Side-chain replacements in a nanobody against a phage baseplate plug family protein

The target was a phage baseplate plug family protein from Telmatospirillum sp. J64-1.

Target sequence: MSFYDIPLSGLPESFTIRLGGQDYRLTLRWCDAPEGGWLLDLAEAEGATLAAGLPLLPGVDLLAGHAHLGVGGKLWCHSPGGLPPGPGDLGTSAQLIFETDDEEDMP

Starting nanobody, numbered sequentially along the chain: QVQLVESGGGLVQPGGSLRLSCAASRSFSRYEVNGWYRQAPGKERESVASHLSPDITYYADSVKGRFTISRDNAKNTVYLQMNSLKPEDTAVYYCTTYNLRTGEESWGQGTQVTVSS

In silico complex, binder last:
């Protein structure tokens, strides 16, 4: 099993990335509500939504409720103090990290 | 809960080097992110560097190119090599662990680094 950091701009963004041997579209958006924060949407590269509104929470696999999607790994959020990342934290002090299931998953 | 003990701090002239060590009371989990934070008098604590794996590290802009974090799993020890030290690097430096899976964090007691002529 290997860890990979997912490069983030620090702003709301959408991009395609290969996870576990398949291409997905990740969308990072900021929900400016009292209980808001950074949210992650996962889609197929060609647009079909797979999961939406996944909060970036440290200490949990963000894909834990979505094993049926077969992404081939776990998705972690590292954030200082174990707190959900603030609006300026992504891509600096806070990181999104993919852990592969497959030992042979070479870059 | 892991216990962390920093060593290697001291007084050094500007342009000098120091190597901080952080010995852990047990082996590091593969989910543990090791970090160095620092706090100067009258300032908030700031992240200096972190290490999850040799390929996944972070450095604050103020220390990039001068500081290097590394981990020796066989010795349960994390290092911070500090080169080209400046007076603004003067602070108490803290070794930390953070577990990606649980969110739990542990801190050492800190070691003083003073950069002065």
């Amino acid at each position: 099993m290997s860890f990979y950091d997912i490069p983030l701009s620090g702003l709301p963004e959408s991009f395609t990335i290969r996870l576990g041997g398949q291409d997905y579209r990740l969308t990072l958006r900021w929900c400016d509500a009292p209980e808001g924060g950074w949210l992650l949407d996962l889609a197929e590269a060609e647009g079909a939504t797979l999961a939406a509104g996944l909060p970036l929470l440290p200490g949990v696999d963000l894909l834990a409720g979505h094993a049926h999607l077969g992404v081939g790994g776990k998705l972690w959020c590292h954030s200082p103090g174990g707190l959900p990342p603030g609006p300026g934290d992504l891509g600096t002090s806070a990181q999104l990290i993919f852990e592969t299931d497959d030992e042979e998953d070479m870059p | 809960q892991v216990q962390l003990v920093e060593s290697g701090g001291g007084l050094v002239q500007p342009g000098g080097s120091l190597r901080l060590s952080c010995a852990a009371s047990r082996s590091f989990s593969r989910y543990e992110v090791n970090g160095w934070y620092r706090q100067a008098p009258g300032k908030e604590r700031e992240s200096v560097a972190s290490h999850l794996s040799p390929d996944i590290t972070y450095y604050a802009d103020s220390v990039k190119g001068r500081f290097t974090i590394s981990r020796d799993n066989a010795k349960n020890t994390v290092y911070l090599q500090m080169n080209s030290l400046k007076p603004e690097d003067t602070a108490v430096y803290y070794c930390t662990t953070y577990n990606l899976r649980t969110g739990e964090e542990s801190w050492g007691q800190g070691t003083q680094v003073t950069v002065s002529s």

Every structure and binding outcome described here was predicted by computation, and none was measured.

The first candidate changed leucine 100 to isoleucine in the binder's CDR3, where the leucine lay against the target's Trp76, His78 and Ile97. With this replacement, the binder was predicted to bind less readily, and the starting design remained the baseline. The variant could not be placed reliably on the target. Isoleucine is as hydrophobic as leucine but branches nearer the backbone, so shape was the likely problem.

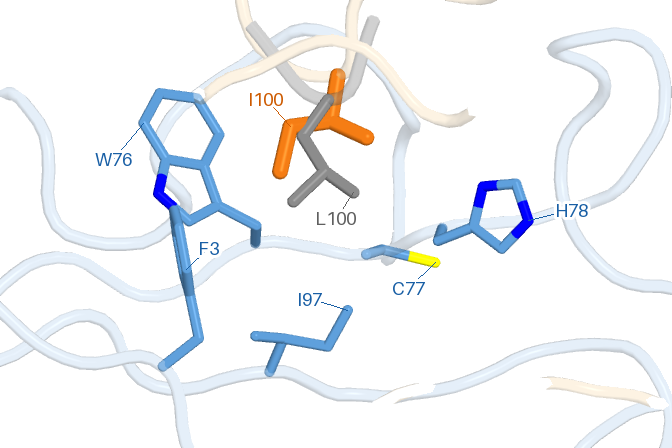
Leucine 100 to isoleucine near the target's Trp76, His78 and Ile97, with the old side chain gray, the new one orange and target residues blue. Dashes in these pictures mark polar contacts in a single prediction; a bond that most other predictions lack is treated as absent in the text.

The next candidate combined valine 33 to isoleucine in CDR1 with isoleucine 56 to valine in CDR2. Val33 had touched the target's His78, and Ile56 its Phe3, Tyr4 and Asp5. This variant was a better predicted binder than the baseline and took its place. Ile33 still met His78, while Val56 kept the old contacts and added the target's Ile97. The hydrophobic groups may have fitted more closely against these strands, though neither replacement could be credited alone.

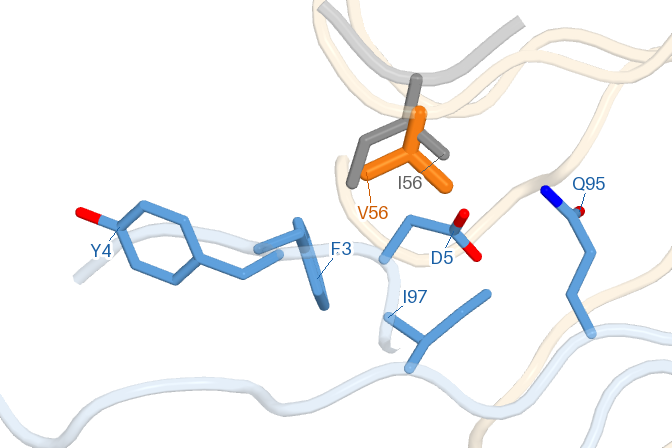
Isoleucine 56 to valine beside the target's Phe3, Tyr4, Asp5 and Ile97.

Leucine 100 to arginine came next, at a residue that now rested on the target's Trp76. The binder bearing arginine was expected to engage the target far less tightly than the baseline, which was kept. No dependable binding arrangement emerged. A long, charged side chain probably suited this aromatic surface poorly, since burying a charge costs it the water around it.

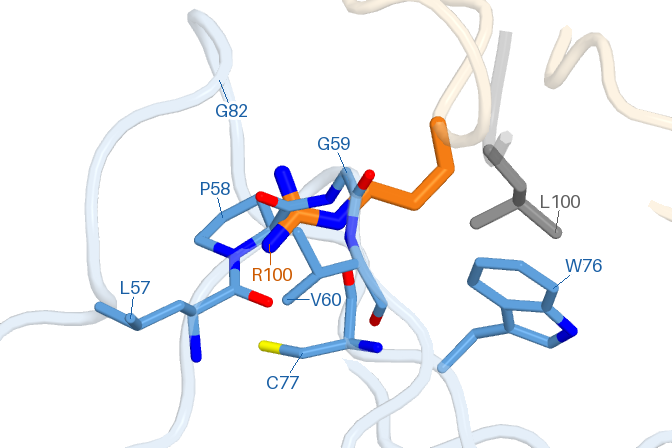
Leucine 100 to arginine, laid onto the baseline's pose, near the target's Pro58, Gly59 and Trp76.

Isoleucine 33 to serine altered the CDR1 residue lying against the target's His78. So modified, the binder was predicted to bind less readily, and the baseline stood. Its position on the target became uncertain. Small, polar serine presumably could not cover the histidine ring as valine and isoleucine had.

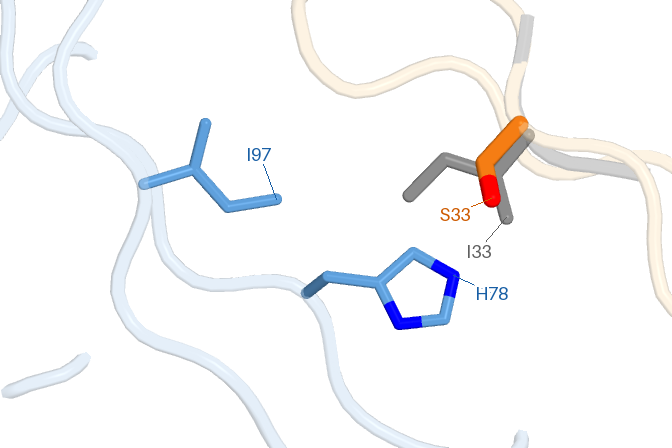
Isoleucine 33 to serine near the target's His78 and Ile97.

In CDR2, tyrosine 58 to histidine replaced a ring that sat against the target's Thr92 and Ser93. The variant was modelled as about as good a binder as the baseline and was not adopted. His58 hydrogen-bonded to the target's Asp5 and touched its Gln95, and the binder's Leu100 regained the target's His78. However, the binder's Tyr37 left the target's Pro80, Val56 left its Ile97, and Thr57 lost a backbone hydrogen bond to its Gln95. Gains and losses seemed to cancel.

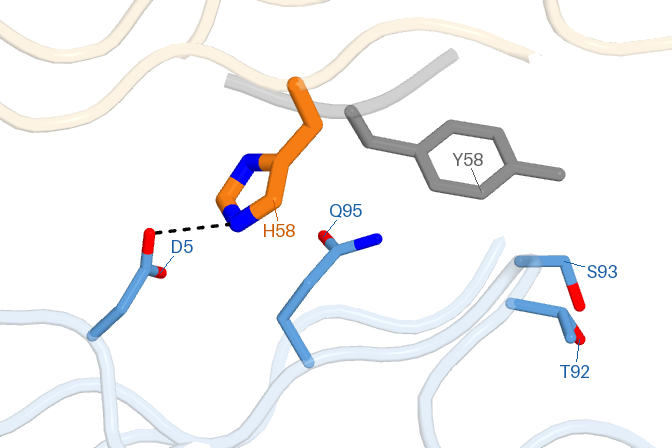
Tyrosine 58 to histidine among the target's Asp5, Thr92, Ser93 and Gln95.

Tyrosine 58 to leucine was then paired with tyrosine 98 to tryptophan in CDR3. Tyr58 had met the target's Thr92 and Ser93, while Tyr98 touched its His78 and Gly82 and hydrogen-bonded to its Gly59 backbone. The binder bearing both was predicted to engage the target much less tightly, so neither was kept. The complex could not be modelled with confidence. Tryptophan may have crowded the target's loops, or leucine may have suited its polar neighbours poorly, but the effects could not be separated.

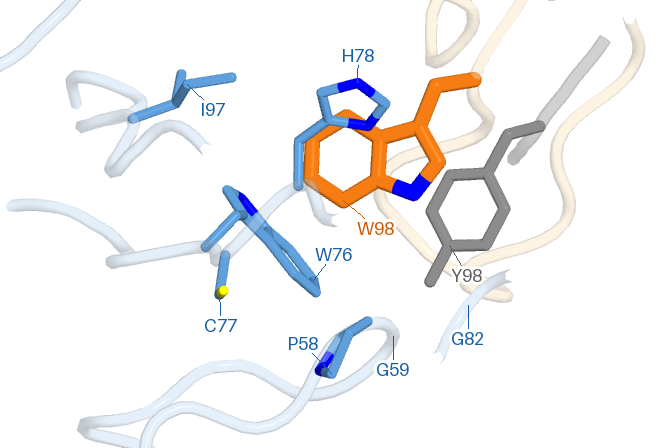
Tyrosine 98 to tryptophan near the target's Pro58, Gly59, His78 and Gly82.

Another candidate changed tyrosine 58 to glutamate, again at the contact with the target's Thr92 and Ser93. With glutamate, the binder was expected to bind far less readily, and the baseline stayed. No trustworthy placement was found. The target's nearby Asp5, which had accepted a hydrogen bond from histidine, plausibly repelled another negative charge.

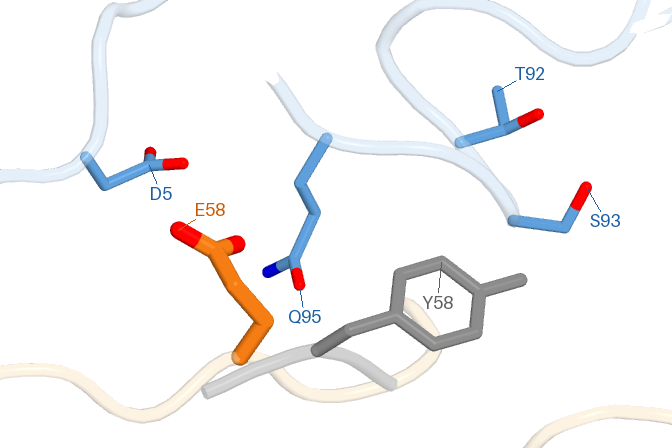
Tyrosine 58 to glutamate near the target's Asp5, Thr92, Ser93 and Gln95.

Tyrosine 98 to phenylalanine removed the hydroxyl from the residue that bonded to the target's Gly59 backbone and touched its His78 and Gly82. This variant was computed to be a better binder and became the baseline. Phe98 gave up the hydrogen bond, kept the other contacts and added the target's Pro58, while the binder's Glu105 regained a hydrogen bond to the target's Gly81 backbone. A plain aromatic ring apparently settled better between the proline and histidine.

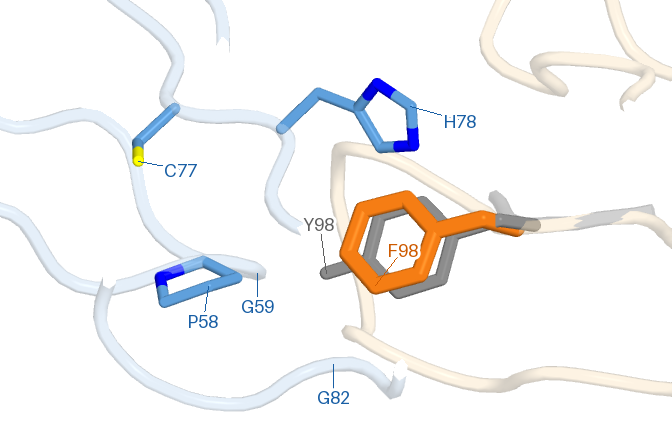
Tyrosine 98 to phenylalanine beside the target's Pro58, Gly59, His78 and Gly82.

Leucine 52 to phenylalanine enlarged a CDR2 side chain that rested on the target's Phe3 and Ile97. The binder bearing it was predicted to engage the target less tightly than the baseline, and it was set aside. Phe52 kept the same partners and the binder's Leu100 reached the target's Ile97, but the binder's Val56 lost the target's Phe3. The bulkier ring may have displaced its neighbour on an already occupied patch.

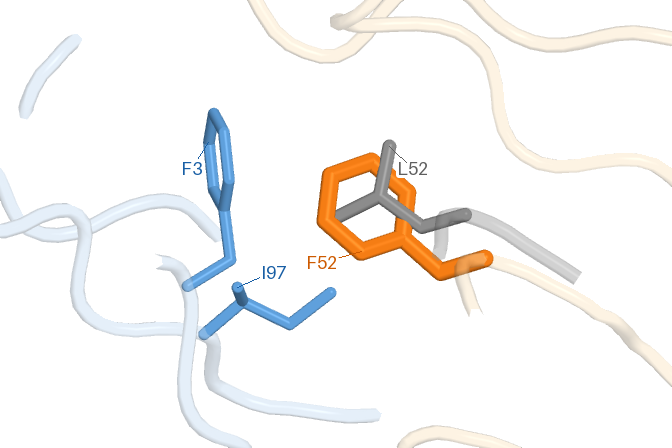
Leucine 52 to phenylalanine against the target's Phe3 and Ile97.

Tyrosine 31 to phenylalanine in CDR1 came together with serine 50 to threonine in CDR2. Tyr31 had lain against the target's Phe3, Trp76 and Glu99, hydrogen-bonding to the last, whereas Ser50 only grazed its His78 and Gln95. With both replacements, the binder was predicted to bind far less readily, and the baseline was unchanged. The variant had no reliable position on the target, and this candidate alone could not show which replacement was responsible.

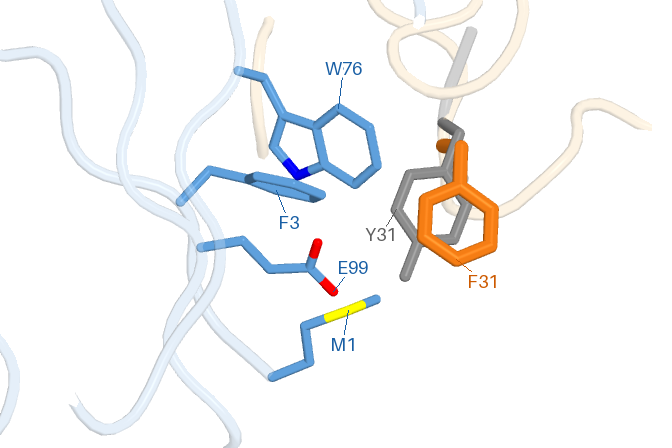
Tyrosine 31 to phenylalanine near the target's Phe3, Trp76 and Glu99.

Tyrosine 31 to methionine revisited the same contacts with the target's Phe3, Trp76 and Glu99. The variant was about as good a predicted binder as the baseline, which retained tyrosine. Met31 stayed against both aromatic rings but lost Glu99. That hydrogen bond therefore looked dispensable, at least with a flexible hydrophobic side chain able to adapt to the rings.

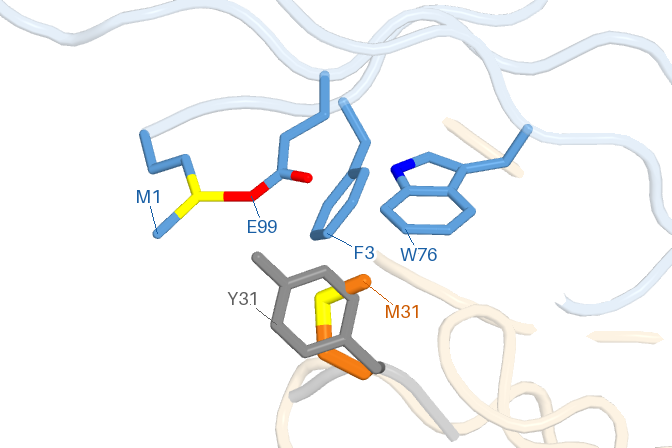
Tyrosine 31 to methionine near the target's Phe3, Trp76 and Glu99.

Serine 50 to threonine was then made alone, where serine had brushed the target's His78 and Gln95. The binder bearing threonine was expected to engage the target about as tightly as the baseline, and serine stayed. Thr50 formed a hydrogen bond to Gln95 without evident benefit. The earlier pair's large loss thus pointed to Phe31 or to the combination, though the contacts did not explain why methionine had fared so differently.

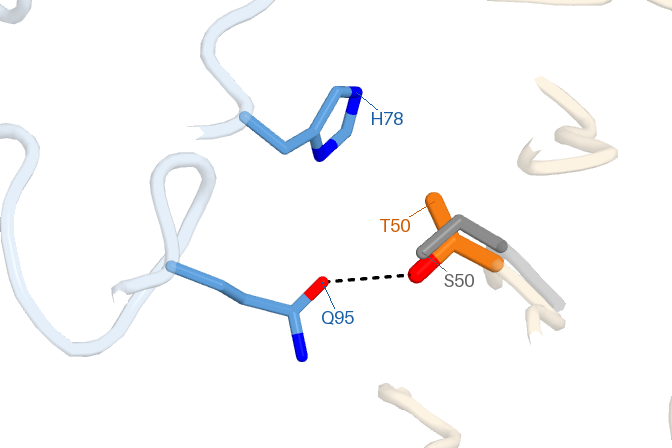
Serine 50 to threonine beside the target's His78 and Gln95.

Glycine 103 to glutamate added a side chain in CDR3, where glycine had made only glancing contact with the target's Gly59. This binder was predicted to bind less readily and was not carried forward. Glu103 reached the target's Pro58 and Gly59, but the binder's Phe98 lost Pro58 and its Glu105 no longer rested against the target's Gly81. A charge beside this uncharged loop probably compensated poorly for those losses.

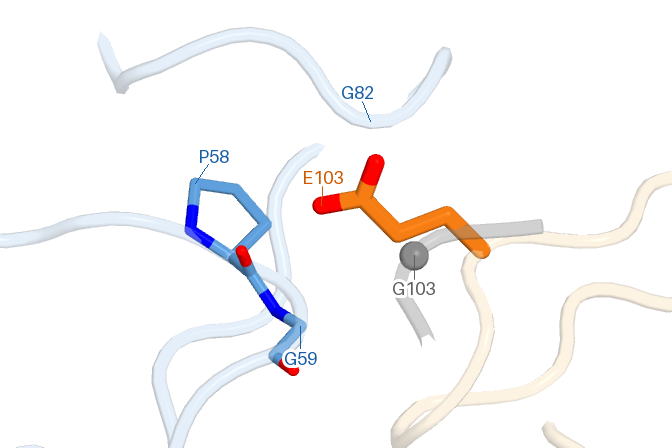
Glycine 103 to glutamate near the target's Pro58, Gly59 and Gly82.

Glutamate 105 to aspartate shortened the CDR3 residue that touched the target's Gly81 and hydrogen-bonded to its backbone. The variant was modelled as roughly as good a binder as the baseline, which stood. Asp105 still touched Gly81 but lacked the hydrogen bond, suggesting that the bond contributed little.

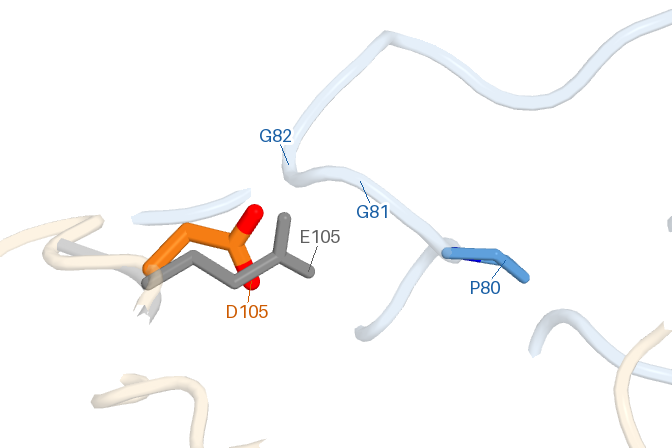
Glutamate 105 to aspartate beside the target's Pro80, Gly81 and Gly82.

Glycine 103 to leucine returned to the faint contact with the target's Gly59. The binder bearing leucine was predicted to engage the target about as tightly as the baseline, and glycine was retained. Leu103 covered the target's Pro58, Gly59 and Gly82, while the binder's Tyr37, Tyr58 and Phe98 lost the target's Pro80, Ser93 and Pro58, respectively. A nonpolar group seemed to suit this loop better than glutamate, yet it only traded some contacts for others.

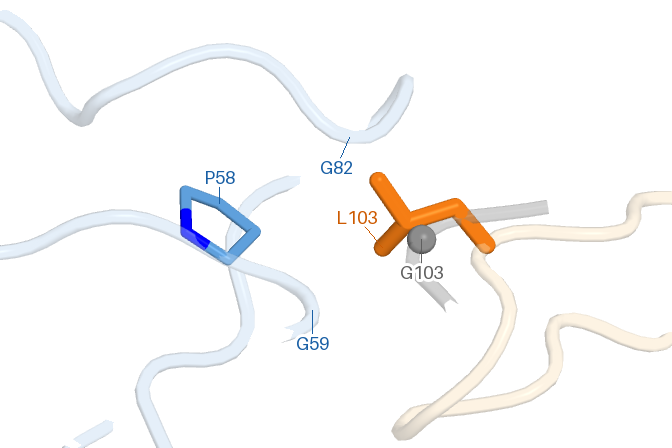
Glycine 103 to leucine near the target's Pro58, Gly59 and Gly82.

Leucine 100 to valine shortened the side chain resting on the target's Trp76. With valine, the binder was expected to bind far less readily, and the baseline held. Its placement was unreliable. Valine branches close to the backbone like isoleucine and is smaller still, which reinforced the inference that this site needed leucine's reach and shape.

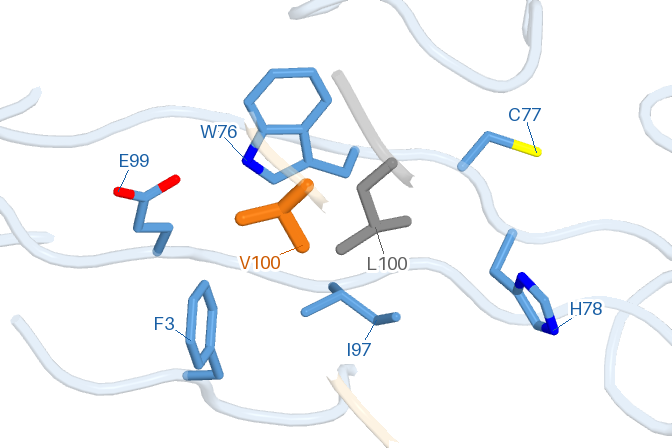
Leucine 100 to valine near the target's Trp76, His78 and Ile97.

Glutamate 105 to glycine removed the side chain that touched and hydrogen-bonded to the target's Gly81. The variant was computed to be about as good a binder as the baseline and did not replace it. Gly105 had no lasting contact with the target, so this position appeared to carry little of the interface.

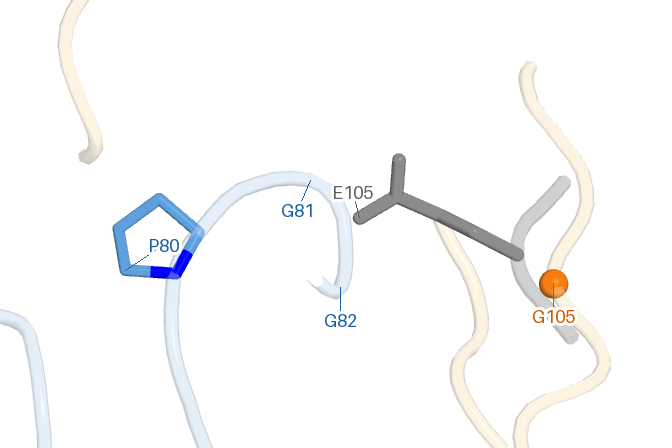
Glutamate 105 to glycine near the target's Pro80, Gly81 and Gly82.

Asparagine 99 to arginine altered a binder CDR3 residue that had no persistent contact with the target. The binder bearing arginine was predicted to engage the target more tightly and became the baseline. Arg99 made no persistent contact either, so the contacts did not explain the gain. An effect on loop shape, or long-range attraction to the acidic target, was possible.

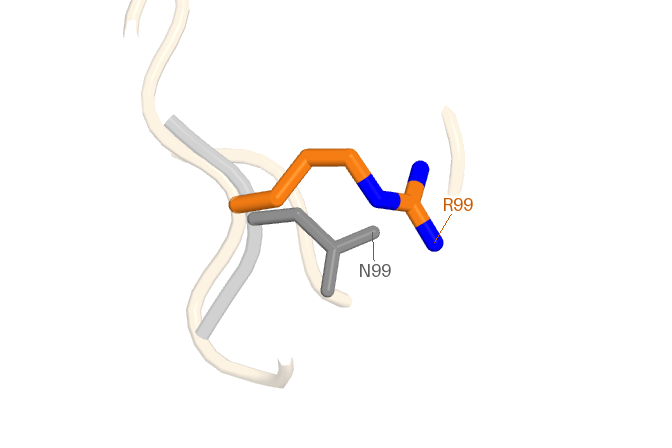
Asparagine 99 to arginine in the binder, with no target residue close enough to be drawn.

Arginine 30 to serine in CDR1 was combined with tyrosine 58 to asparagine. Arg30 had touched the target's Met1 and Phe3 and formed a salt bridge with its Glu99, while Tyr58 met its Thr92 and Ser93. With this pair, the binder was predicted to bind about as before, and neither replacement was kept. Ser30 only skimmed Met1 and Phe3, and Asn58 hydrogen-bonded to the target's Asp5. The binder's Tyr31 gained the target's Met1, and its Tyr37 lost the target's Pro80. The new contacts may have offset the lost salt bridge, though the separate effects were unknown.

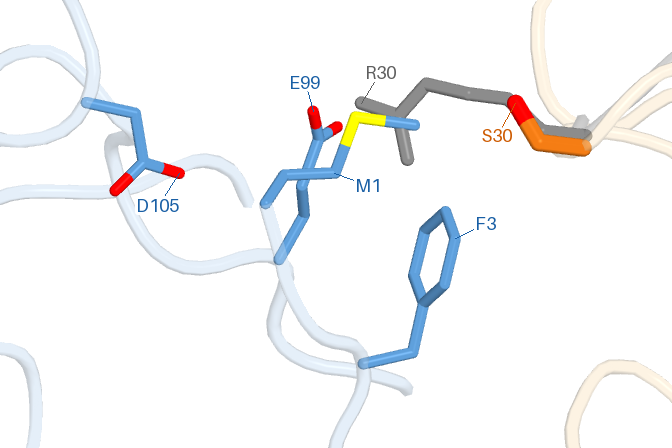
Arginine 30 to serine near the target's Met1, Phe3 and Glu99.

The best design overall carried valine 33 to isoleucine, isoleucine 56 to valine, tyrosine 98 to phenylalanine and asparagine 99 to arginine. It was predicted to bind far better than the starting nanobody, with a confidently modelled interface.

Final sequence: QVQLVESGGGLVQPGGSLRLSCAASRSFSRYEINGWYRQAPGKERESVASHLSPDVTYYADSVKGRFTISRDNAKNTVYLQMNSLKPEDTAVYYCTTFRLRTGEESWGQGTQVTVSS

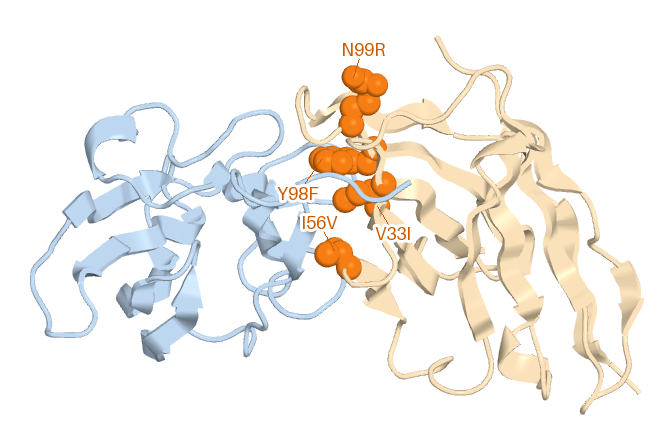
The whole final complex, with the target pale blue, the binder pale orange and the side chains that differ from the start as orange spheres.

The predictions favored closely fitted hydrophobic side chains over the target's Phe3, Trp76, His78 and Ile97. In the binder, that meant leucine at 100 against Trp76, with its backbone hydrogen-bonded to the target's Gly59, and phenylalanine at 98 against the target's Pro58 and His78. It also meant isoleucine at 33 on His78, leucine at 52 and valine at 56 on Phe3 and Ile97, and tyrosine or methionine at 31 on Phe3 and Trp76. Binder position 58 tolerated tyrosine, histidine and, alongside Ser30, asparagine, all able to donate hydrogen bonds. Arginine was favored at binder position 99 despite making no steady contact, while positions 50 and 105 were permissive.

The predictions disfavored isoleucine, valine or arginine at binder position 100, serine at 33, phenylalanine at 52 and glutamate at 58 or 103, as well as the pairs Leu58 with Trp98 and Phe31 with Thr50. Across the candidates, side-chain fit appeared to matter more than any individual hydrogen bond.